# Antibody Fv variants against phosphocarrier protein HPr

The target was the phosphocarrier protein HPr (histidine-containing protein) from Leptospiraceae.

Target sequence: MKQIQLKIREDSTGLHARPASLFVKVAASFPCEIFVIKDDIEVNGKSIMGLMMLALGPGTVFSVKAEGKMEEEALQALETLVVQNFETNAK

Starting Fv, numbered sequentially along each chain: VH: EVQLVQSGAEVKKPGSSVKVSCKASGGTDPLYTVSWVRQAPGQGLEWMGAILPLFQLANYAQKFQGRVTITADESTSTAYMELSSLRSEDTAVYYCARKDLHKETPDYWGQGTLVTVSS VL: NFMLTQPHSVSESPGKTVTISCTRSSGSITSHQVQWYQQRPGSAPTTVIYENNKRPSGVPDRFSGSIDSSSNSASLTISGLKTEDEADYYCQSRDSYSREYIFGGGTKLTVL

The two are predicted to dock like this:
């Protein structure tokens, strides 16, 4: 089991439908269990409905926990996604 | 298993840009990373950045932030590294390295590309 | 960023055993997996150890990797040294804070 603490960037619009969908898509590509935690509320990181319920706004600090195969790789990918404000080089 | 072939050596003038390619064969894992690592003459290895092509998600070392761009074209199994505003200290061999994430396998390295920056 | 400190050079006789250390300056060596690369002169690096202690196919079992949390270090051990083992060796790990991959300074192994 590994856990990291992340922060929604202050210049973000928050973890609304589009960023949440991308987070779930990345999380779902890994076989480990993934959880997102805010203020002692834990949701399934592979569930878009769960993520939307947390209402992670700009500047919000939260945690991501991964358990199982590829837990380190999953956390690295999700950290990169959050730190880069859900921006990719996709066309 | 996986073989990486990089583009040929280049000679560049200061202030210009270089784009190095890295073509993979034999890779079947859709979830993989490609890293770029350079080595100046007589020096050690220096990580520049990496990309996760499935999501086009790139991460850069802070030293190169703003000068380096890493991209990938999945249809040709090719990754690219572009370094701009070249200067003489950018003279190095540039390597790509690939890690397939679902497989418990080592990373594999390309042959290297010498980039010489001289006036 | 943390540093990974390796000896600049090590030497040993054929048939003997050498250990190359890789000490992490801050944070725990156990925070991320450690890789080891061999680089012969004029050649690209190749992986000899990944995920702390796993050997790629084709790497002899006389190469082994280990982690020592008490000294905050990783080690590459090469037993039964052969002249073909003369190379530069680099350790590598990840810095969670900067999200960068960190290489050790490299160790030149001489087999005399």
């Amino acid at each position: 089991m590994k856990q990291i603490q992340l922060k929604i960037r202050e210049d973000s619009t928050g973890l609304h439908a589009r960023p949440a969908s991308l987070f779930v898509k990345v999380a779902a590509s890994f076989p480990c269990e993934i959880f997102v935690i805010k203020d002692d509320i834990e949701v399934n990181g592979k569930s878009i409905m769960g993520l939307m319920m947390l209402a992670l706004g700009p500047g919000t600090v939260f945690s991501v926990k991964a358990e199982g195969k590829m837990e380190e790789e999953a956390l690295q990918a999700l950290e990169t996604l959050v730190v880069q404000n859900f921006e990719t080089n996709a066309k | 298993e996986v073989q990486l072939v990089q583009s040929g050596a280049e000679v560049k003038k200061p202030g210009s840009s270089v784009k190095v390619s890295c073509k993979a064969s034999g890779g079947t894992d859709p979830l993989y990373t490609v890293s770029w690592v350079r080595q100046a003459p007589g020096q050690g290895l220096e990580w520049m950045g990496a990309i996760l092509p499935l999501f086009q998600l790139a991460n850069y070392a802070q030293k190169f932030q703003g000068r380096v761009t890493i991209t990938a074209d999945e249809s040709t199994s090719t990754a690219y590294m572009e370094l701009s505003s070249l200067r003489s200290e950018d003279t190095a061999v540039y390597y790509c390295a690939r890690k397939d994430l679902h497989k418990e396998t080592p990373d594999y390295w390309g042959q290297g590309t010498l980039v010489t920056v001289s006036s | 960023n943390f540093m990974l400190t390796q000896p600049h050079s090590v030497s040993e006789s054929p048939g003997k055993t050498v250990t190359i250390s890789c000490t992490r300056s801050s944070g725990s060596i156990t925070s991320h997996q450690v890789q080891w690369y061999q680089q012969r002169p004029g050649s690209a690096p190749t992986t000899v150890i990944y995920e702390n202690n796993k050997r790629p196919s084709g790497v002899p079992d006389r190469f082994s990797g280990s982690i020592d949390s008490s000294s905050n270090s990783a080690s590459l051990t090469i037993s039964g040294l052969k002249t073909e083992d003369e190379a530069d060796y680099y350790c590598q790990s990840r810095d969670s804070y900067s999200r960068e991959y960190i290489f050790g300074g490299g160790t030149k192994l001489t087999v005399l």

Every structure and binding outcome described here was predicted computationally, and none was measured.

## 1. Heavy-chain Ala58

Changing heavy-chain alanine 58 to threonine lowered computed binding relative to the starting Fv. Ala58, in CDR-H2, had hydrogen-bonded through its backbone to target Gln84. Threonine branches close to the backbone and may have disturbed that geometry, but the variant could not be placed reliably on the target.

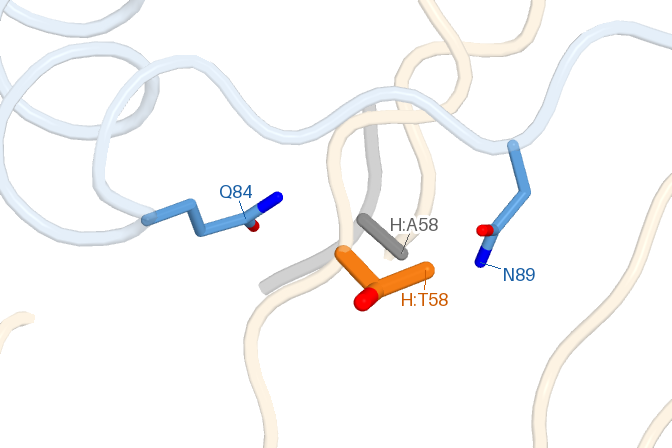
Heavy-chain alanine 58 (gray) to threonine (orange), with target Gln84 and Asn89 in blue. Only one of the repeated predictions is pictured each time, with dashes for its possible hydrogen bonds; the text counts only contacts that most of the models share.

## 2. Heavy-chain Phe55

With heavy-chain phenylalanine 55 changed to glutamine, computed binding went down. The CDR-H2 ring had rested against Lys25, Val26 and Ser29 on a target helix. No dependable binding mode emerged for the variant; a flexible amide was possibly a poor replacement for that flat packing surface.

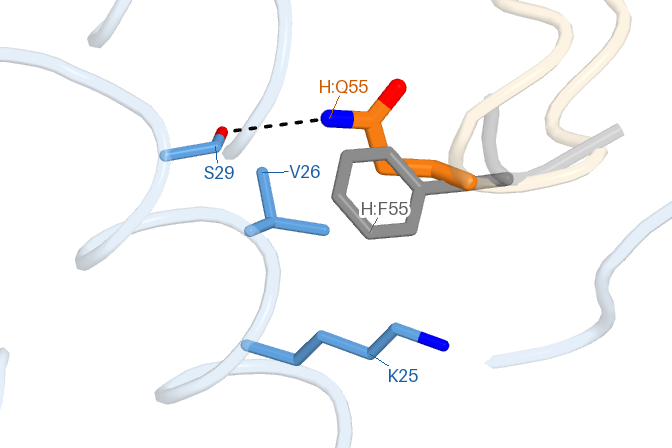
Heavy-chain phenylalanine 55 to glutamine, beside target Lys25, Val26 and Ser29.

## 3. Heavy-chain Leu101 and light-chain Arg94

This variant combined heavy-chain leucine 101 to tyrosine with light-chain arginine 94 to histidine, and computed binding fell. Leu101 in CDR-H3 had only grazed target Phe30, Met70 and Glu73, while Arg94 in CDR-L3 had lain against target Gln76 and formed a salt bridge with Glu79. The new complex was uncertain, and the two effects could not be separated.

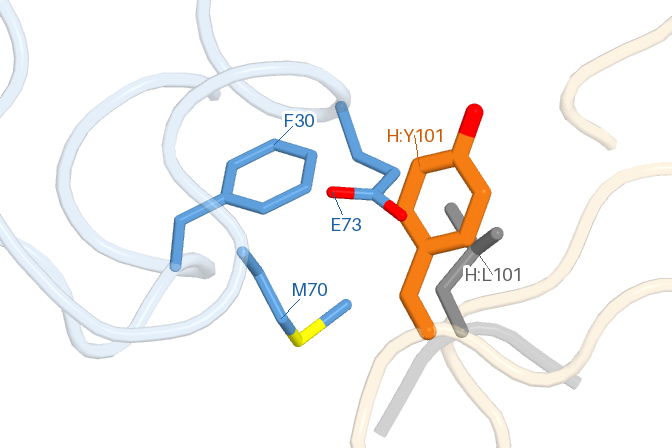
Heavy-chain leucine 101 to tyrosine, near target Phe30, Met70 and Glu73.

## 4. Heavy-chain Phe55 and Ala58

Two heavy-chain substitutions, phenylalanine 55 to valine and alanine 58 to leucine, together reduced computed binding. The original residues had supplied packing against target Lys25, Val26 and Ser29 and a backbone hydrogen bond to Gln84, respectively. Valine may have been too short or leucine too bulky, but the prediction was too unsettled to tell.

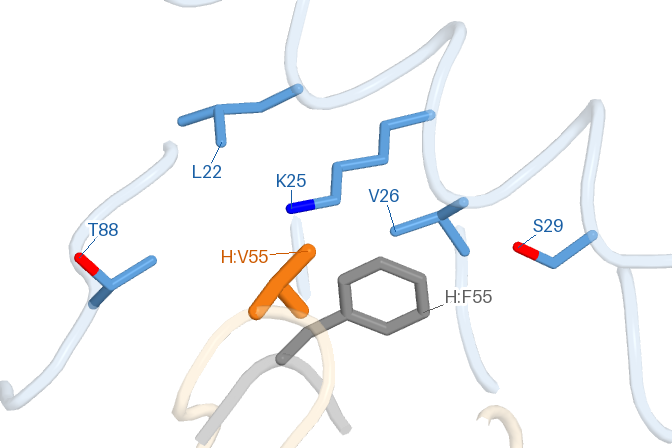
Heavy-chain phenylalanine 55 to valine, with target Leu22, Lys25, Val26, Ser29 and Thr88.

## 5. Light-chain Gln33

Shortening light-chain glutamine 33 to asparagine sent computed binding down. This CDR-L1 residue had made only marginal contact with target Glu72 and Glu73, and the variant had no well-defined position on the target. Such faint contacts did not explain the loss.

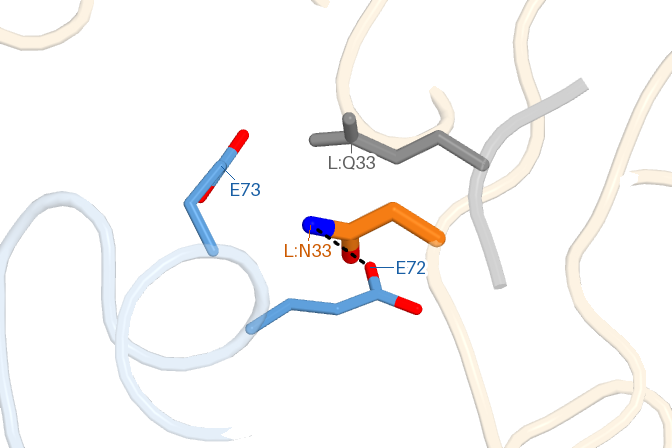
Light-chain glutamine 33 to asparagine, near target Glu72 and Glu73.

## 6. Heavy-chain Leu31 and light-chain Arg99

When heavy-chain leucine 31 to histidine was paired with light-chain arginine 99 to leucine, computed binding declined. Leu31 in CDR-H1 had sat against target Ser29 and Phe30, and Arg99 in CDR-L3 against target Glu79 and Val83. The new contacts could not be established. Added polarity beside Phe30 or a lost positive charge near Glu79 could each have contributed.

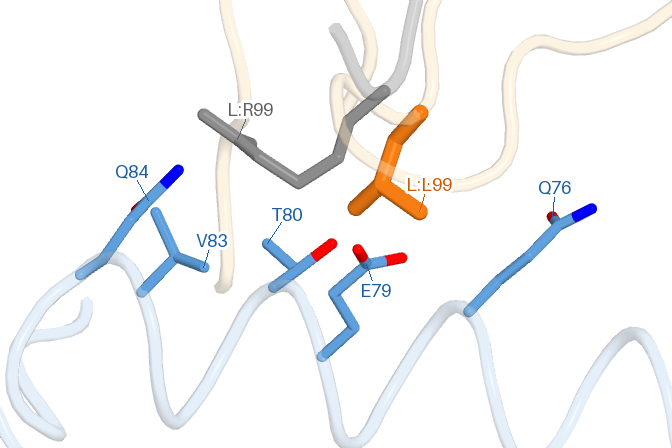
Light-chain arginine 99 to leucine, overlaid on the earlier design's pose, with target Gln76, Glu79, Thr80, Val83 and Gln84.

## 7. Light-chain Arg94

Changing light-chain arginine 94 to tyrosine raised computed binding, and this variant replaced the starting Fv as the current lead. Tyrosine kept the packing against target Gln76 but gave up the salt bridge to Glu79, while light-chain Gln33 settled against target Glu72. A broad, rigid ring may have suited this helical surface well enough to outweigh the lost charge pair.

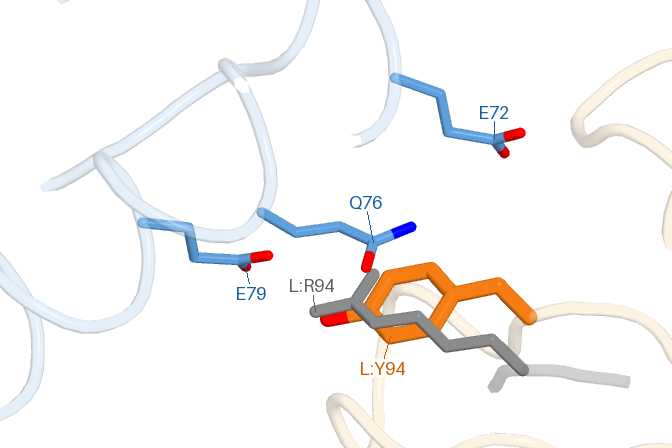
Light-chain arginine 94 to tyrosine, with target Glu72, Gln76 and Glu79.

## 8. Heavy-chain Phe55 and light-chain Thr30

Heavy-chain phenylalanine 55 to asparagine, together with light-chain threonine 30 to aspartate, drove computed binding far below that of the current lead. Phe55 had covered target Lys25, Val26 and Ser29, and the backbone of Thr30 in CDR-L1 had hydrogen-bonded to target Lys2. No trustworthy complex was obtained. Losing the ring was a plausible cause, as in variant 2, but the aspartate was never tested alone.

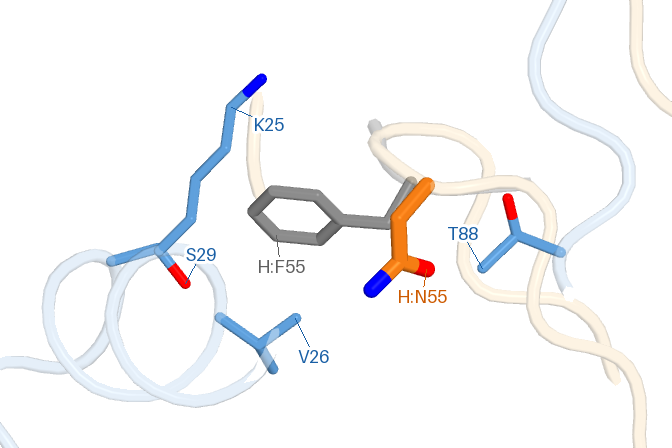
Heavy-chain phenylalanine 55 to asparagine, overlaid on the earlier design's pose, with target Lys25, Val26, Ser29 and Thr88.

## 9. Light-chain Tyr94 and Tyr101

The light-chain substitutions tyrosine 94 to asparagine and tyrosine 101 to arginine cut computed binding sharply. Both CDR-L3 tyrosines had engaged target Gln76, the first by packing and the second by a hydrogen bond. Replacing both may have left Gln76 poorly supported, although the variant's placement was too doubtful to show this.

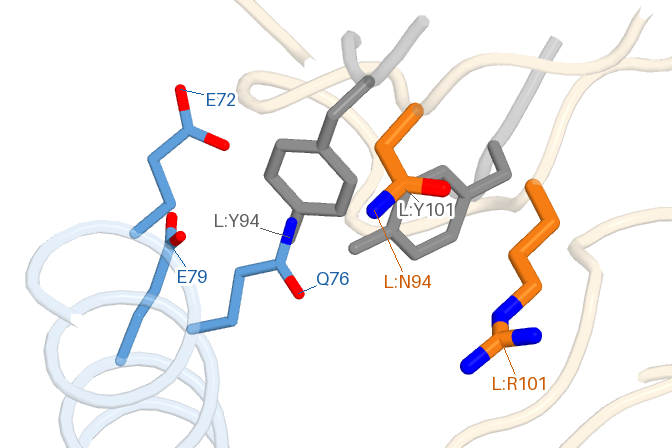
Light-chain tyrosine 94 to asparagine and tyrosine 101 to arginine, with target Glu72, Gln76 and Glu79.

## 10. Light-chain Tyr94

On its own, light-chain tyrosine 94 to asparagine brought a large drop in computed binding. The bound arrangement was again unresolved, but asparagine was probably too short to cover target Gln76 as tyrosine and arginine had. Because this substitution sufficed for a large loss, variant 9 said little about arginine at light-chain position 101.

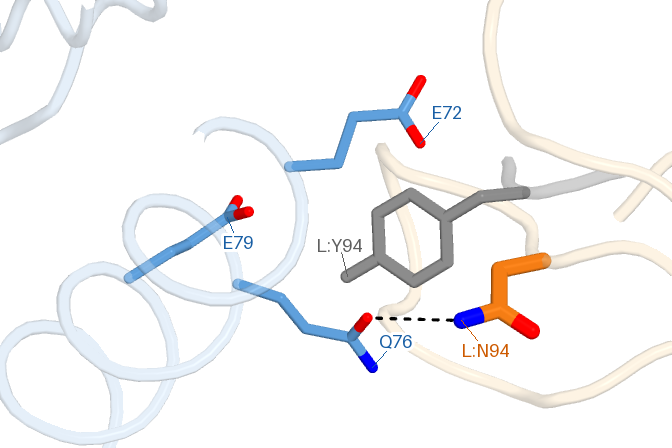
Light-chain tyrosine 94 to asparagine, beside target Glu72, Gln76 and Glu79.

## 11. Heavy-chain Phe55

With heavy-chain phenylalanine 55 changed to histidine, computed binding went up greatly. The variant, which retained light-chain Tyr94, became the current lead. Histidine preserved the packing against target Lys25 and Val26 and turned the contact with Ser29 into a hydrogen bond. Elsewhere, light-chain Thr30 lost its backbone hydrogen bond to target Lys2.

The site appeared to prefer a flat ring with a polar edge. Phenylalanine offered only the ring, glutamine and asparagine only the polarity, and valine neither.

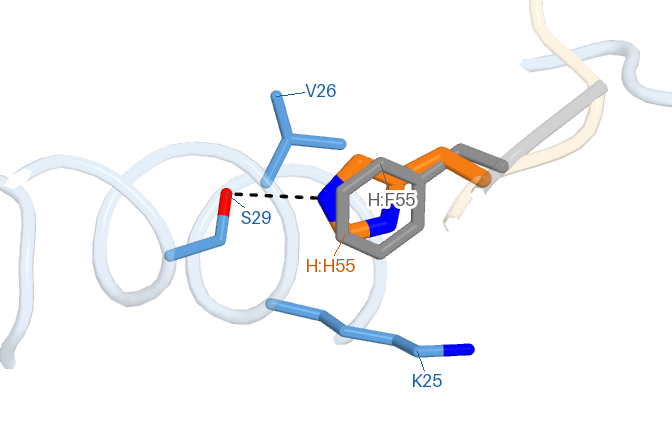
Heavy-chain phenylalanine 55 to histidine, with target Lys25, Val26 and Ser29.

## 12. Heavy-chain Leu57

Switching heavy-chain leucine 57 to aspartate made computed binding fall steeply. In the current lead, this CDR-H2 leucine nestled against Ala77, Thr80 and Leu81, a largely nonpolar patch on a target helix. The variant gave no convincing complex. A carboxylate there would probably have had to shed water without gaining a compensating charge partner.

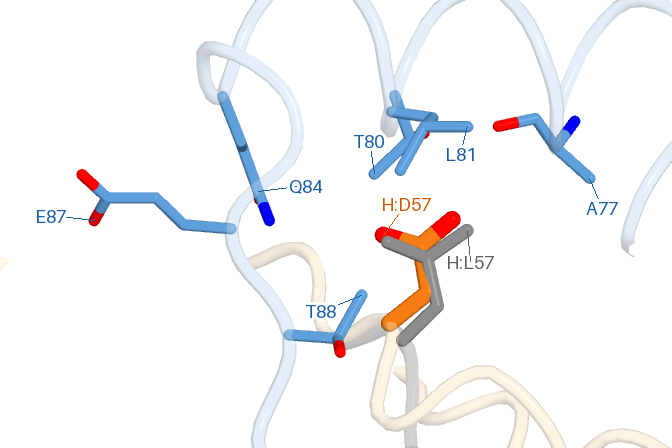
Heavy-chain leucine 57 to aspartate, overlaid on the earlier design's pose, with target Ala77, Thr80, Leu81, Gln84, Glu87 and Thr88.

## 13. Heavy-chain Glu104

Heavy-chain glutamate 104 to tyrosine took computed binding down. The CDR-H3 glutamate had only brushed target Lys69, whereas tyrosine packed against it, but heavy-chain Leu101 lost its packing against target Phe30. The bulky ring may have shifted the loop, trading a useful hydrophobic contact for a less valuable one.

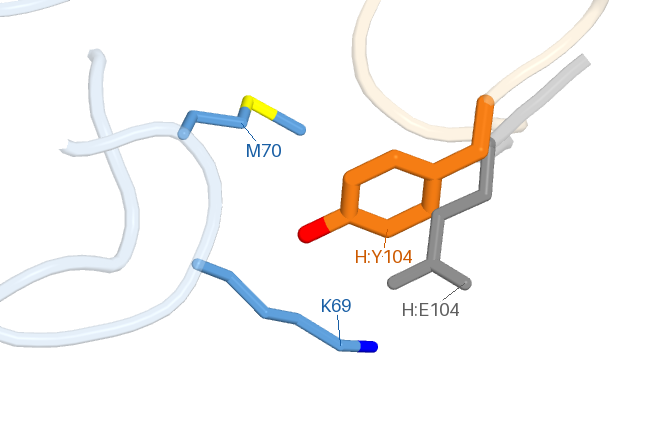
Heavy-chain glutamate 104 to tyrosine, near target Lys69 and Met70.

## 14. Heavy-chain Pro53 and light-chain Glu51

This variant combined heavy-chain proline 53 to alanine with light-chain glutamate 51 to aspartate, and computed binding rose. Both substitutions were carried into the current lead. Position 53 in CDR-H2 had no persistent target contact before or after, and shortening position 51 in CDR-L2 removed a glancing contact with target Met70.

A new hydrogen bond appeared elsewhere, between heavy-chain framework Tyr60 and target Asn89. Removing the proline may have let CDR-H2 and its neighbors adjust, but neither substitution was tested alone, so neither could be credited.

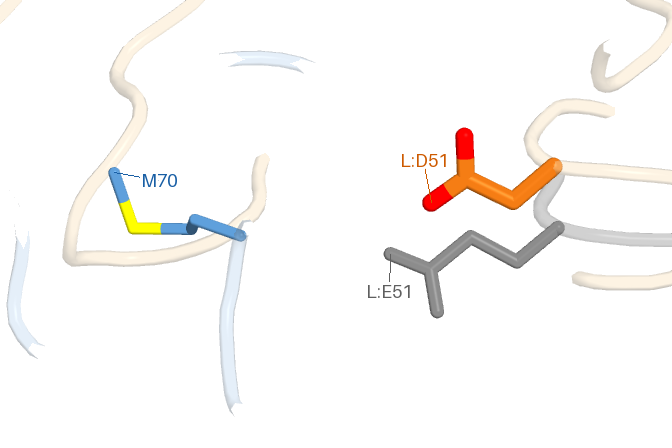
Light-chain glutamate 51 to aspartate, with target Met70.

## 15. Heavy-chain Thr105 and light-chain His32

Pairing heavy-chain threonine 105 to isoleucine with light-chain histidine 32 to lysine left computed binding about level, and neither was kept. Position 105 in CDR-H3 made no lasting target contact in either form. His32 in CDR-L1 had packed against and hydrogen-bonded to target Glu72, where lysine formed a salt bridge instead.

Meanwhile, heavy-chain Leu101 lost its packing against target Met70, and heavy-chain His102 its hydrogen bond to the backbone of target Ser29. Gains and losses may have canceled.

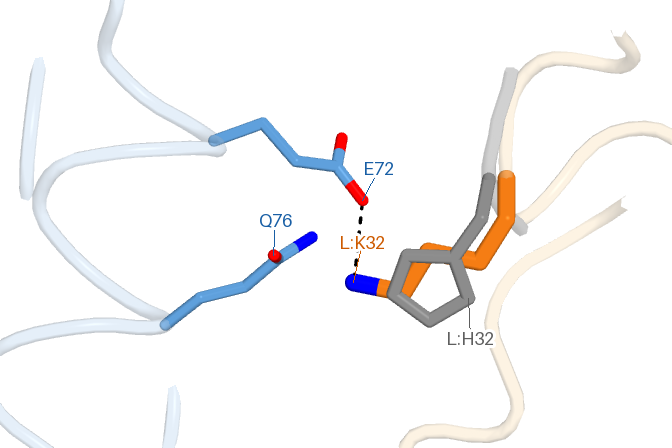
Light-chain histidine 32 to lysine, with target Glu72 and Gln76.

## 16. Heavy-chain Leu101

After heavy-chain leucine 101 was changed to arginine, computed binding dropped. In the current lead, leucine packed against target Phe30, Met70 and Glu73. Arginine kept the latter two and added a salt bridge to Glu73, but lost Phe30, and heavy-chain Glu104 no longer rested against target Lys69. As in variant 13, the nonpolar contact with Phe30 seemed worth more than what replaced it.

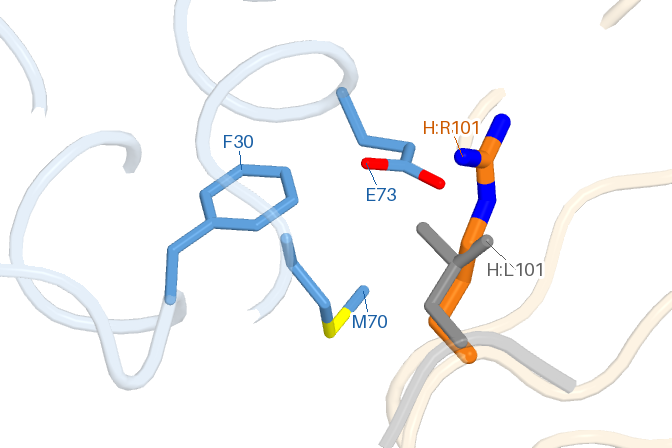
Heavy-chain leucine 101 to arginine, beside target Phe30, Met70 and Glu73.

## 17. Light-chain Arg99

Light-chain arginine 99 to tryptophan pushed computed binding far down. Tryptophan retained the packing against target Glu79 and Val83, and both it and light-chain Tyr94 gained hydrogen bonds to Glu79. Light-chain His32 stopped packing against target Glu72. These contacts did not account for so large a loss, though removing a positive charge beside an acidic helix may have mattered.

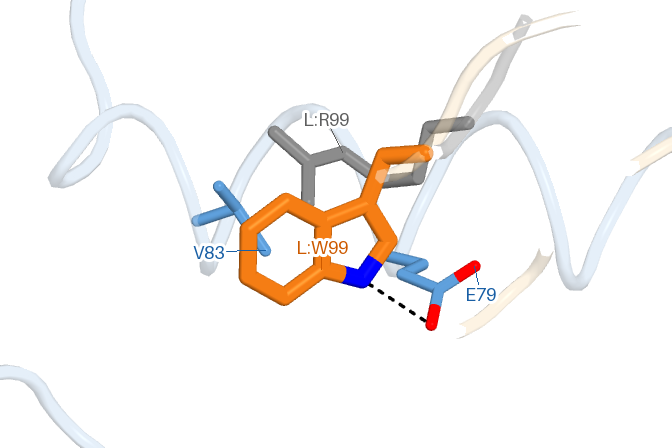
Light-chain arginine 99 to tryptophan, with target Glu79 and Val83.

## 18. Heavy-chain Glu104

With heavy-chain glutamate 104 changed to glutamine, computed binding was essentially unchanged, and the current lead was retained. Both side chains lay against target Lys69, suggesting that the negative charge contributed little. Heavy-chain Leu101 lost its packing against target Met70, as in variant 15, again without an evident net cost.

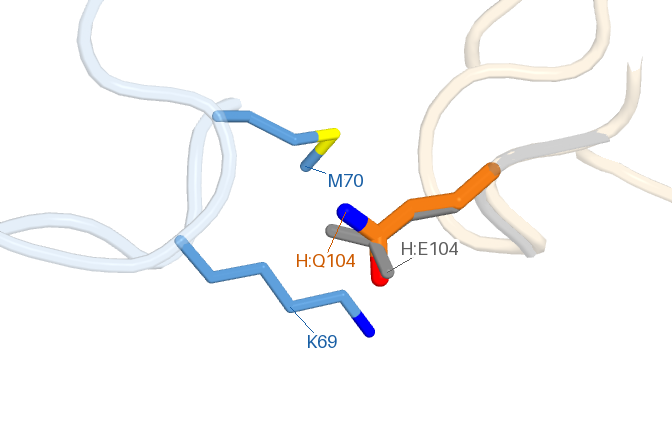
Heavy-chain glutamate 104 to glutamine, near target Lys69 and Met70.

## The final design and what the predictions favored

Variant 14 was the best overall, with computed binding far above that of the starting Fv and a confidently predicted interface. It carried heavy-chain proline 53 to alanine and phenylalanine 55 to histidine, plus light-chain glutamate 51 to aspartate and arginine 94 to tyrosine.

Final Fv: VH: EVQLVQSGAEVKKPGSSVKVSCKASGGTDPLYTVSWVRQAPGQGLEWMGAILALHQLANYAQKFQGRVTITADESTSTAYMELSSLRSEDTAVYYCARKDLHKETPDYWGQGTLVTVSS VL: NFMLTQPHSVSESPGKTVTISCTRSSGSITSHQVQWYQQRPGSAPTTVIYDNNKRPSGVPDRFSGSIDSSSNSASLTISGLKTEDEADYYCQSYDSYSREYIFGGGTKLTVL

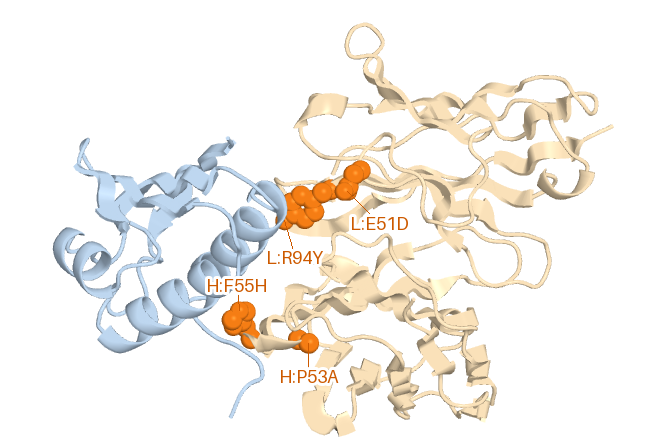
The final complex, with the target in pale blue, the binder in pale orange and the side chains that differ from the start as orange spheres.

On the heavy chain, the predictions favored histidine at position 55, packing against target Lys25 and Val26 while hydrogen-bonding to Ser29. They preferred nonpolar leucine at position 57, against target Ala77, Thr80 and Leu81, and at position 101, where contact with target Phe30 seemed more valuable than contact with Met70. Hydrogen bonds extended the modelled interface, from the backbone of heavy-chain Ala58 to target Gln84 and from heavy-chain Gln56, Tyr60 and Ile70 to target Asn89.

On the light chain, they favored tyrosine's large ring at position 94, against target Gln76, and arginine at position 99, beside target Glu79 and Val83. Light-chain His32 and Tyr101 supplied hydrogen bonds to target Glu72 and Gln76, respectively, although neither was varied alone.

The predictions argued against losing the ring at heavy-chain position 55, putting charged residues in place of heavy-chain Leu57 or Leu101, and enlarging heavy-chain Ala58 or Glu104. They also disfavored asparagine at light-chain positions 33 and 94 and tryptophan at light-chain position 99. Overall, they favored added polar contacts that left the existing packing intact.